A tryptophan, with its broad aromatic ring, sits on one strand of the site we are looking at. Around it are more strands, hydrophobic helix residues, and loops carrying a tyrosine and several charges. The target is a VRR-NUC domain-containing protein from Candidatus Marsarchaeota, possibly just one domain of it, and the binder is a nanobody.

Here is the target: MSNYTKGRAREYRVKKKLEEEGALWVVRSYGSHGLFDLTAVFPDGTRLIQVKKDYMSPKERRKLEAFARRLRAKNISVEVWFTSPRLRVERFRGSP

And here is the starting nanobody: EVQLVESGGGLVQAGGSLRLSCVASGITISSNVLAWYRQPPGNERDWVATIGRSSTTYADSVKGRFTVSRDNAKNTLYLQMNSLEPEDTATYYCWDNKNIIWGQGTLVTVSS

The two are predicted to dock like this:
């Protein structure tokens, strides 16, 4: 299985989990210079999501932190979803 | 290239109405998931309403008073605000969940 196909499978797995959690829409993101893979819209908020296998570099982390500081919105969270060894989520900018 | 431009804000008395517009350029918004946010003075942006392909959702504080809609022919998102209260005073922004961008904002001041 190619790296491209594996990356798409990880995004699909995350999309299904978000839908199970109650997302109204889960769309592929096109903006922010490719910083996010998915945007998930819930009844009470929006999650901007980067999907990773099991690692995020310090440089990538700093980009997400900077974006989150500029966003300054109560109901929008910036999140990284790691898919290996199991789904886990890291949130930035005080999102519960 | 991609821009959202809000307009229609102003000073209005409590109980009054305003309609805000958000004109998009560089994109077609007909299927996008779009939202309105507002930023009260000295506070963070707070969610107001979202319109998607098949549904709309509203913050509890505006349900029954605000209506979000879109006009695909004009590539424009609207927010109809009725029964305005002083607590609705804020700069209102439109937001595109697909392109991850804000508009410039339009100020609404509701006097008591």
């Amino acid at each position: 299985m190619s790296n491209y196909t594996k990356g798409r499978a990880r995004e699909y797995r995350v999309k299904k989990k978000l839908e199970e959690e109650g997302a109204l829409w889960v769309v592929r993101s096109y903006g922010s210079h490719g910083l996010f893979d998915l945007t998930a819209v819930f009844p009470d908020g929006t999650r901007l999501i980067q999907v990773k296998k099991d690692y995020m570099s310090p440089k990538e982390r700093r980009k997400l932190e900077a974006f989150a500081r500029r966003l300054r919105a109560k109901n929008i969270s910036v999140e990284v979803w790691f898919t290996s060894p199991r789904l886990r989520v890291e949130r930035f900018r005080g999102s519960p | 290239e991609v821009q959202l431009v809000e307009s229609g804000g102003g000073l209005v008395q409590a109980g009054g109405s305003l309609r805000l517009s958000c004109v998009a350029s560089g994109i077609t918004i007909s299927s996008n998931v779009l939202a309105w946010y507002r930023q009260p003075p000295g506070n963070e942006r707070d969610w107001v309403a979202t319109i998607g392909r098949s549904s709309t959702t509203y913050a509890d504080s505006v349900k029954g008073r605000f209506t979000v809609s879109r006009d695909n022919a004009k590539n424009t998102l609207y927010l109809q605000m009725n029964s305005l209260e002083p607590e609705d005073t804020a700069t209102y922004y439109c937001w595109d969940n697909k392109n991850i961008i804000w508009g410039q904002g339009t100020l609404v001041t509701v006097s008591s």

Numbering runs sequentially along each chain, with no antibody scheme. Every structure and every shift in binding comes from computation, not from experiment.

The tryptophan is target W25, and at the start the nanobody meets it with V33 in CDR1 and T50 in CDR2. CDR3 reaches target Y30, T39 and L48, while the framework lies along target L71 to I76. Each mutant is made from the best design so far, which we call the parent.

## Mutant 1: N97Q

N97Q ranks far lower than the parent. The binder's N97, in CDR3, hydrogen bonds through its backbone to target T39 and rests against T39 and V41. Glutamine keeps the amide but adds a methylene, and the model finds no reliable pose. Perhaps there is little room for extra length.

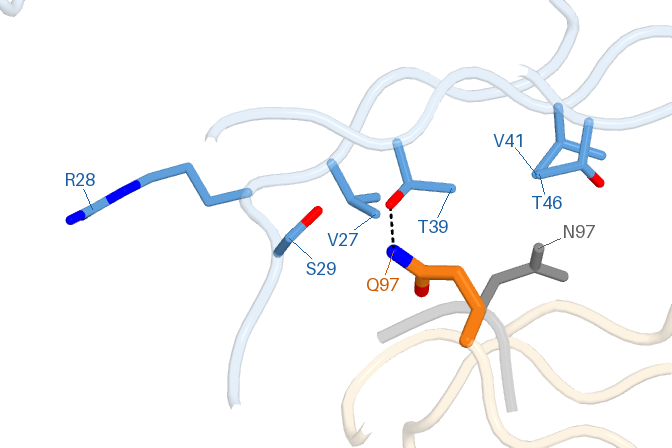
N97Q near target T39, V41 and T46, with the old side chain gray, the new one orange and target residues blue. Here and below, any dashes link polar atoms that lie close in one sampled model; the discussion ignores those that don't recur across predictions.

## Mutant 2: N97F

With N97F, we expect a large drop in affinity. A phenyl ring might seem a good partner for target V41, but it is much bulkier than asparagine and has no polar group. The pose is too uncertain to tell us which difference matters.

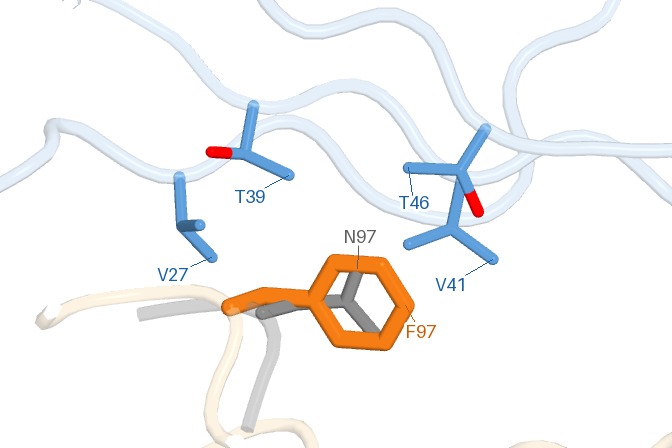
N97F beside target V27, T39, V41 and T46.

## Mutant 3: K98T

K98T ranks about level with the parent, so lysine stays. In this CDR3 position, both residues lean on target Y30 and hydrogen bond to it, backbone to backbone. That bond needs no particular side chain, which may explain the tolerance.

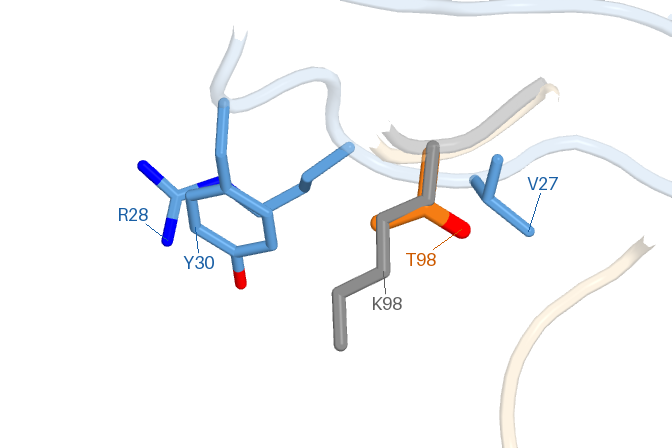
K98T with target V27, R28 and Y30.

## Mutant 4: G52N

The CDR2 replacement G52N is expected to reduce affinity. Glycine only grazes target W25, whereas asparagine makes proper contact with it. Meanwhile the binder's N97 loses touch with target V41, so filling this space may disturb the fit elsewhere.

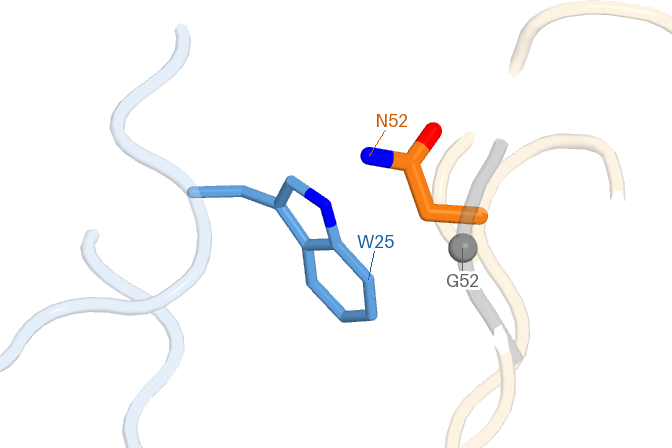
G52N next to target W25.

## Mutant 5: S55T

S55T leaves predicted affinity essentially unchanged. Threonine's extra methyl turns a glancing CDR2 contact with target W25 into real packing. The binder's N97 also gains a hydrogen bond to target T46, and its I100 reaches target F36. These gains bring no clear benefit, and we keep serine.

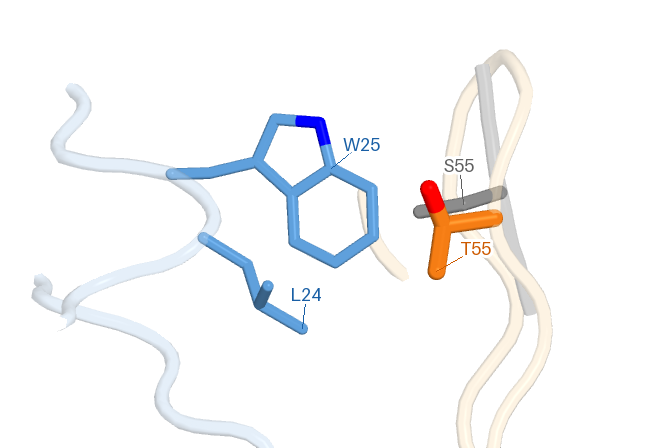
S55T near target L24 and W25.

## Mutant 6: I100F

I100F ranks far below the parent. This CDR3 isoleucine nestles against target S32, L48 and F67, a largely hydrophobic patch. Phenylalanine is hydrophobic too, yet it yields no trustworthy pose. The patch probably selects for shape as well, and a rigid ring may not fit.

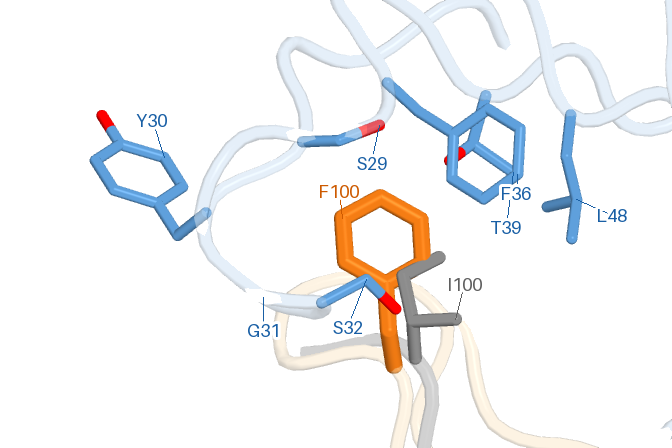
I100F laid onto the parent's pose, among target S32, F36 and L48.

## Mutant 7: T50E+N97Y

Together, T50E+N97Y are expected to reduce affinity sharply. One puts a charge where threonine touches target W25, and the other puts a ring where asparagine meets target T39 and V41. No dependable pose emerges. The result echoes N97F, but we cannot divide the blame.

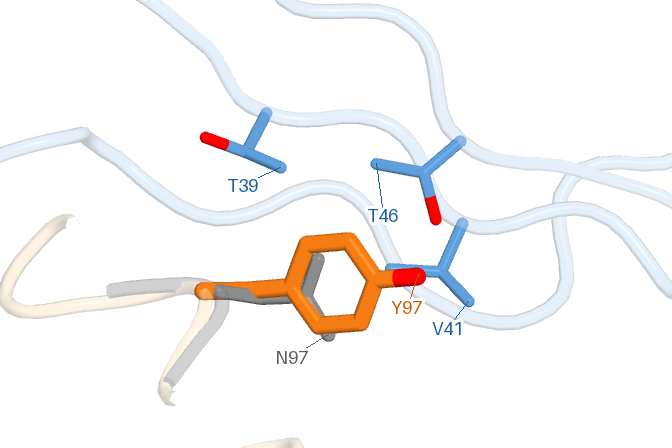
N97Y laid onto the parent's pose, with target T39, V41 and T46.

## Mutant 8: V33T+I100N

For V33T+I100N, the ranking is far lower. Both replacements make a hydrophobic contact more polar, the first against target W25 and the second against target L48 and F67. Burying polar groups without partners is costly, which could explain why the model cannot place this mutant with confidence. Either replacement might be responsible.

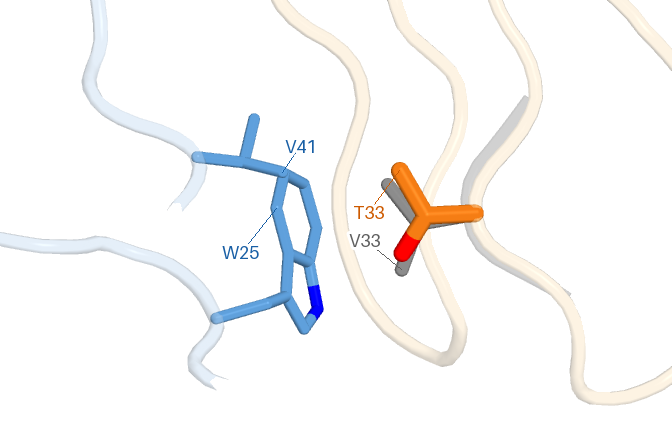
V33T laid onto the parent's pose, beside target W25 and V41.

## Mutant 9: N32T+N99R

N32T+N99R is expected to enhance affinity greatly, and it becomes the parent. Binder position 32, in CDR1, has no consistent target contact before or after. In CDR3, N99 only brushes target Y30, G31 and S32, whereas R99 settles against Y30. The binder's E44 also picks up target R72, and its K98 picks up target V27.

Arginine's long chain and flat, charged tip suit an aromatic ring, so R99 is a tempting explanation. But T32 could help by shaping its loop, and neither replacement is tried alone.

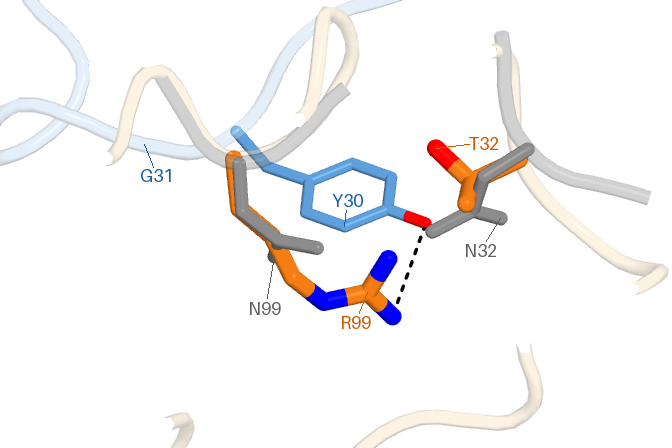
N99R and N32T, with target Y30 and G31.

## Mutant 10: K98Y

K98Y ranks lower than the new parent. Tyrosine lies against target Y30, but lysine's backbone hydrogen bond to that residue is gone, as is its contact with target V27. The wider interface shifts too. The binder gains contacts with target V41, D44 and T46, but loses a hydrogen bond to the target K74 backbone and packing on L24 and L48. Threonine preserved the Y30 bond earlier, so its loss may matter here.

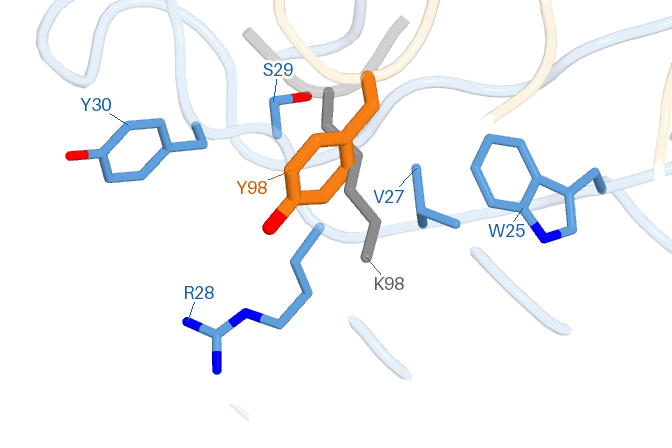
K98Y near target W25, V27 and Y30.

## Mutant 11: T50Y+S55T

We expect T50Y+S55T to reduce affinity substantially. The binder's Y50 gives up threonine's contact with target W25, instead touching target V41 and hydrogen bonding to T46, while T55 makes no lasting contact. Despite new CDR3 contacts with target T46 and F36, the binder's W95 leaves target L48 and its E44 loses the bond to the target K74 backbone. S55T was neutral on the earlier parent, so suspicion falls on the bulky tyrosine.

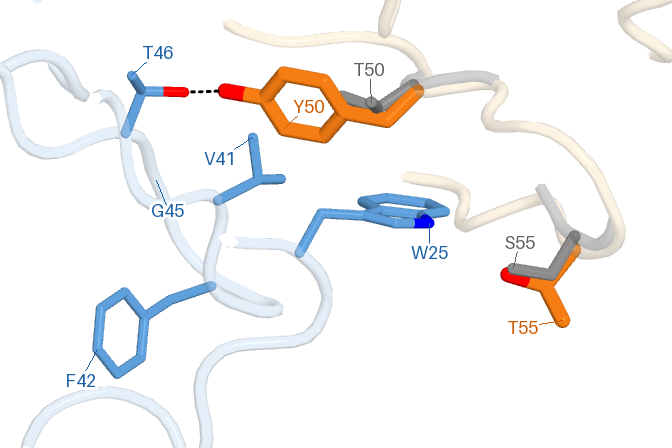
T50Y and S55T, with target W25, V41 and T46.

## Mutant 12: R53S

R53S ranks higher, and we carry it forward. Arginine and serine alike barely reach target W25 from this CDR2 position, so the contacts do not explain the gain. Shedding a positive charge could help against a target so rich in lysine and arginine, but that is conjecture.

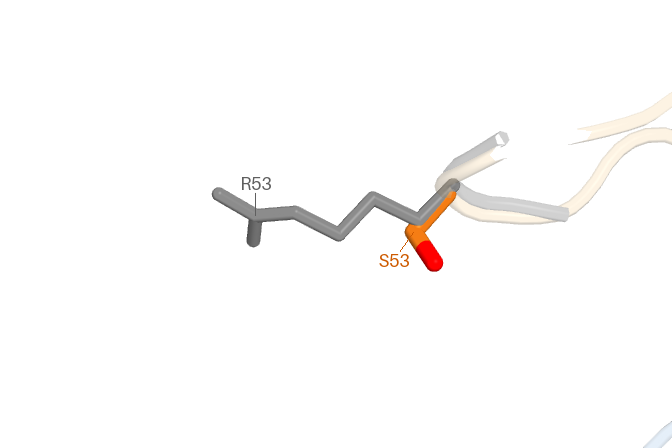
R53S, with no target residue close enough to be drawn.

## Mutant 13: N97V+R99M

A steep fall in affinity is predicted for N97V+R99M. The binder's V97 keeps the backbone bond and packing with target T39 and adds target V41, and its M99 still touches target Y30. Its I100, however, loses target F67. Both new side chains are nonpolar, so the lost amide or the lost charge may matter, and we cannot say which.

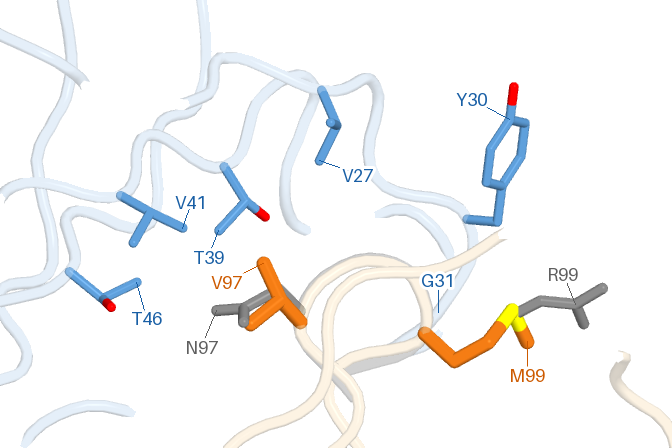
N97V and R99M, with target Y30, T39, V41 and T46.

## Mutant 14: S55R+W95F

The pair S55R+W95F ranks below the parent. In CDR2, arginine reaches target L24 and W25, more than serine manages. In CDR3, tryptophan spans target L48 and I76, while the smaller phenylalanine holds only I76. The binder's E44 also loses target R72. Thinner hydrophobic coverage is a plausible cause, though the added charge may contribute.

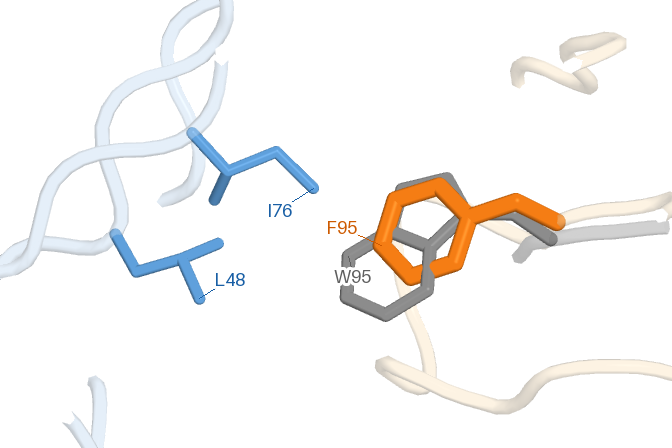
W95F against target L48 and I76.

## Mutant 15: N97Q

On the current parent, N97Q is again expected to reduce affinity heavily. This time we have a pose to inspect. Glutamine keeps the backbone bond to target T39 and gains a hydrogen bond to target T46, and the binder's K98 adds a backbone bond to target G31. Asparagine's packing on T39 is lost, though, which suggests that a close fit here outweighs extra hydrogen bonds.

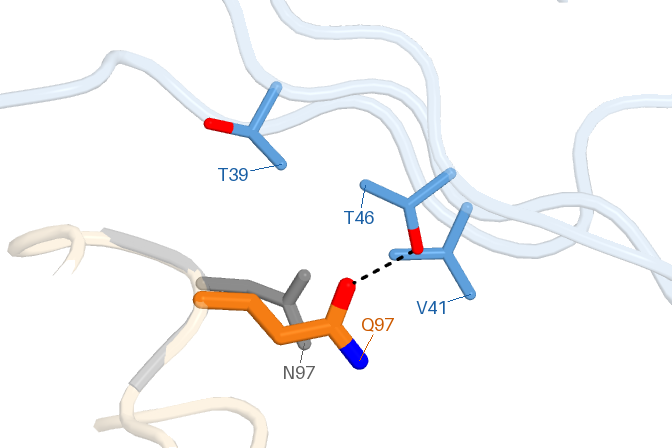
N97Q with target T39, V41 and T46.

## Mutant 16: I100S

I100S comes out far lower in the ranking. In this parent, isoleucine sits against target F36, L48 and F67. Serine is too small and polar to cover that patch, and no credible pose is found. Taken with I100F, this points to a need for a medium-sized aliphatic side chain.

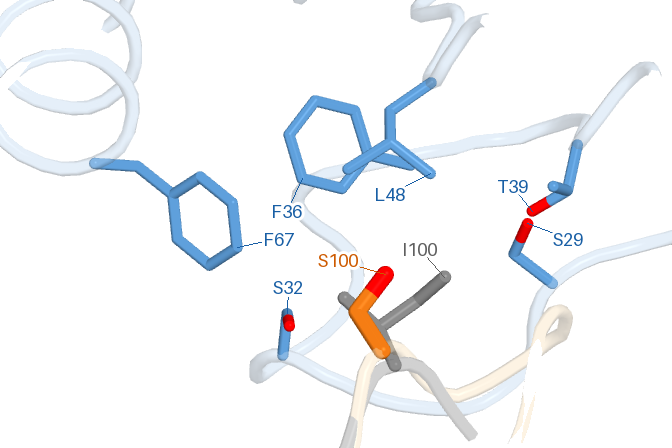
I100S laid onto the parent's pose, among target F36, L48 and F67.

## Mutant 17: N97H

Affinity is expected to fall with N97H. Histidine retains both the backbone bond and the packing with target T39, touches target V41 and T46, and hydrogen bonds to T46. Those contacts do not account for the decline. It is milder than with the other replacements here, perhaps because histidine best mimics asparagine's compact polar group.

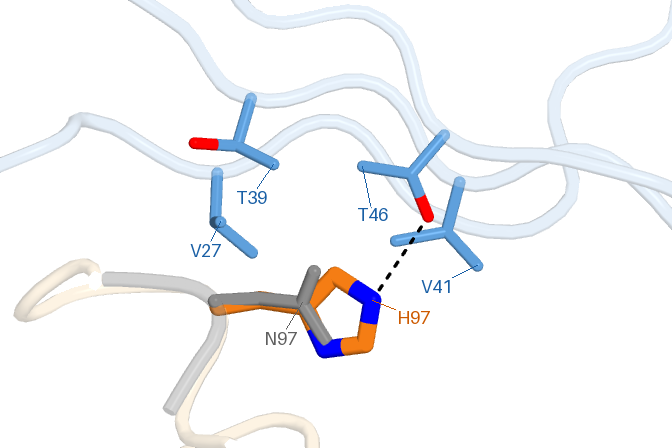
N97H beside target V27, T39, V41 and T46.

## Mutant 18: V33W

V33W is expected to enhance affinity, and it takes over as the parent. Valine touches only target W25, while the new indole in CDR1 spreads across target L24, W25 and V41. The binder's W47 now meets target P43 and D44, and its T57 hydrogen bonds to the P43 backbone. Its T50 gives up target W25, and its N97 stops packing on target T39. The broader hydrophobic cover seems to outweigh those losses.

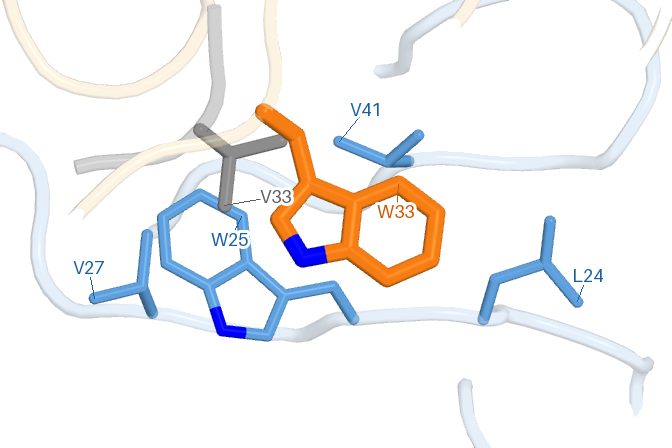
V33W against target L24, W25, V27 and V41.

## Mutant 19: S31Q+T57W

S31Q+T57W ranks lower than the parent. Binder position 31, in CDR1, only skims target W25 with either residue. In CDR2, W57 keeps contact with target P43 and adds target L24, but forfeits threonine's hydrogen bond to the P43 backbone. That trade may be the cause, although the two replacements are not separated.

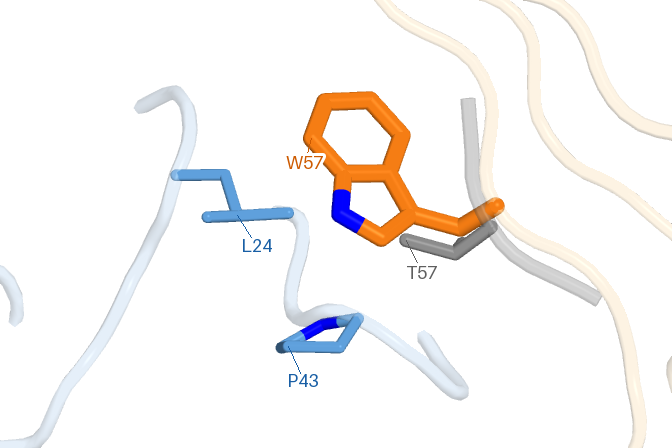
T57W near target L24 and P43.

## What this target wants

The best design overall carries N32T+V33W+R53S+N99R. It ranks far higher than the starting nanobody, and its interface is modelled with confidence.

Here is its sequence: EVQLVESGGGLVQAGGSLRLSCVASGITISSTWLAWYRQPPGNERDWVATIGSSSTTYADSVKGRFTVSRDNAKNTLYLQMNSLEPEDTATYYCWDNKRIIWGQGTLVTVSS

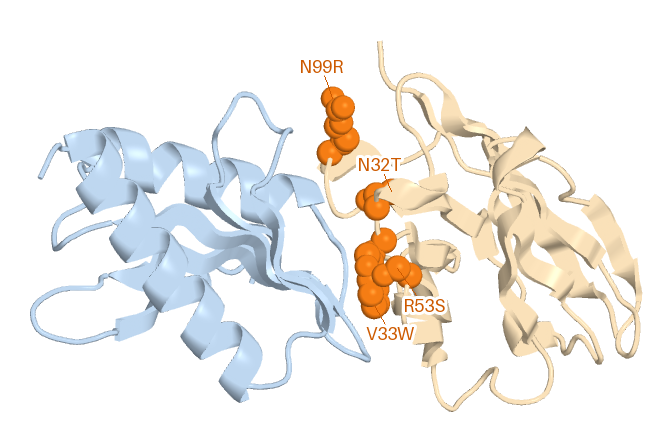
The whole final complex, with the target pale blue, the binder pale orange and the side chains that differ from the start as orange spheres.

The predictions favor hydrophobic side chains matched to each patch. That means tryptophan at binder position 33 over target L24, W25 and V41, isoleucine at 100 against target F36 and L48, and probably tryptophan at 95 across target L48 and I76.

Among the binder's polar residues, they favor the compact N97 beside target T39, V41 and T46, and a residue at 98 that preserves the backbone bond to target Y30, as lysine and threonine do. R99 on target Y30 is favored in company with T32. In CDR2, serine is preferred to arginine at 53, and T57 seems worth keeping for its bond to target P43.

The framework contacts go untested but are extensive in the model. The binder's R45 pairs its backbone with target R72 and K74, and its D46 forms a salt bridge with K74. Its Y37, W47 and W102 together cover target P43, L71, N75 and I76.

The predictions argue against replacing the binder's N97, putting a ring or a polar group at 100, or placing tyrosine at 98. They also disfavor asparagine at 52 and, less certainly, bulk or charge at 50. Above all, they favor a close fit that preserves the central contacts, since several mutants gain hydrogen bonds and still rank lower.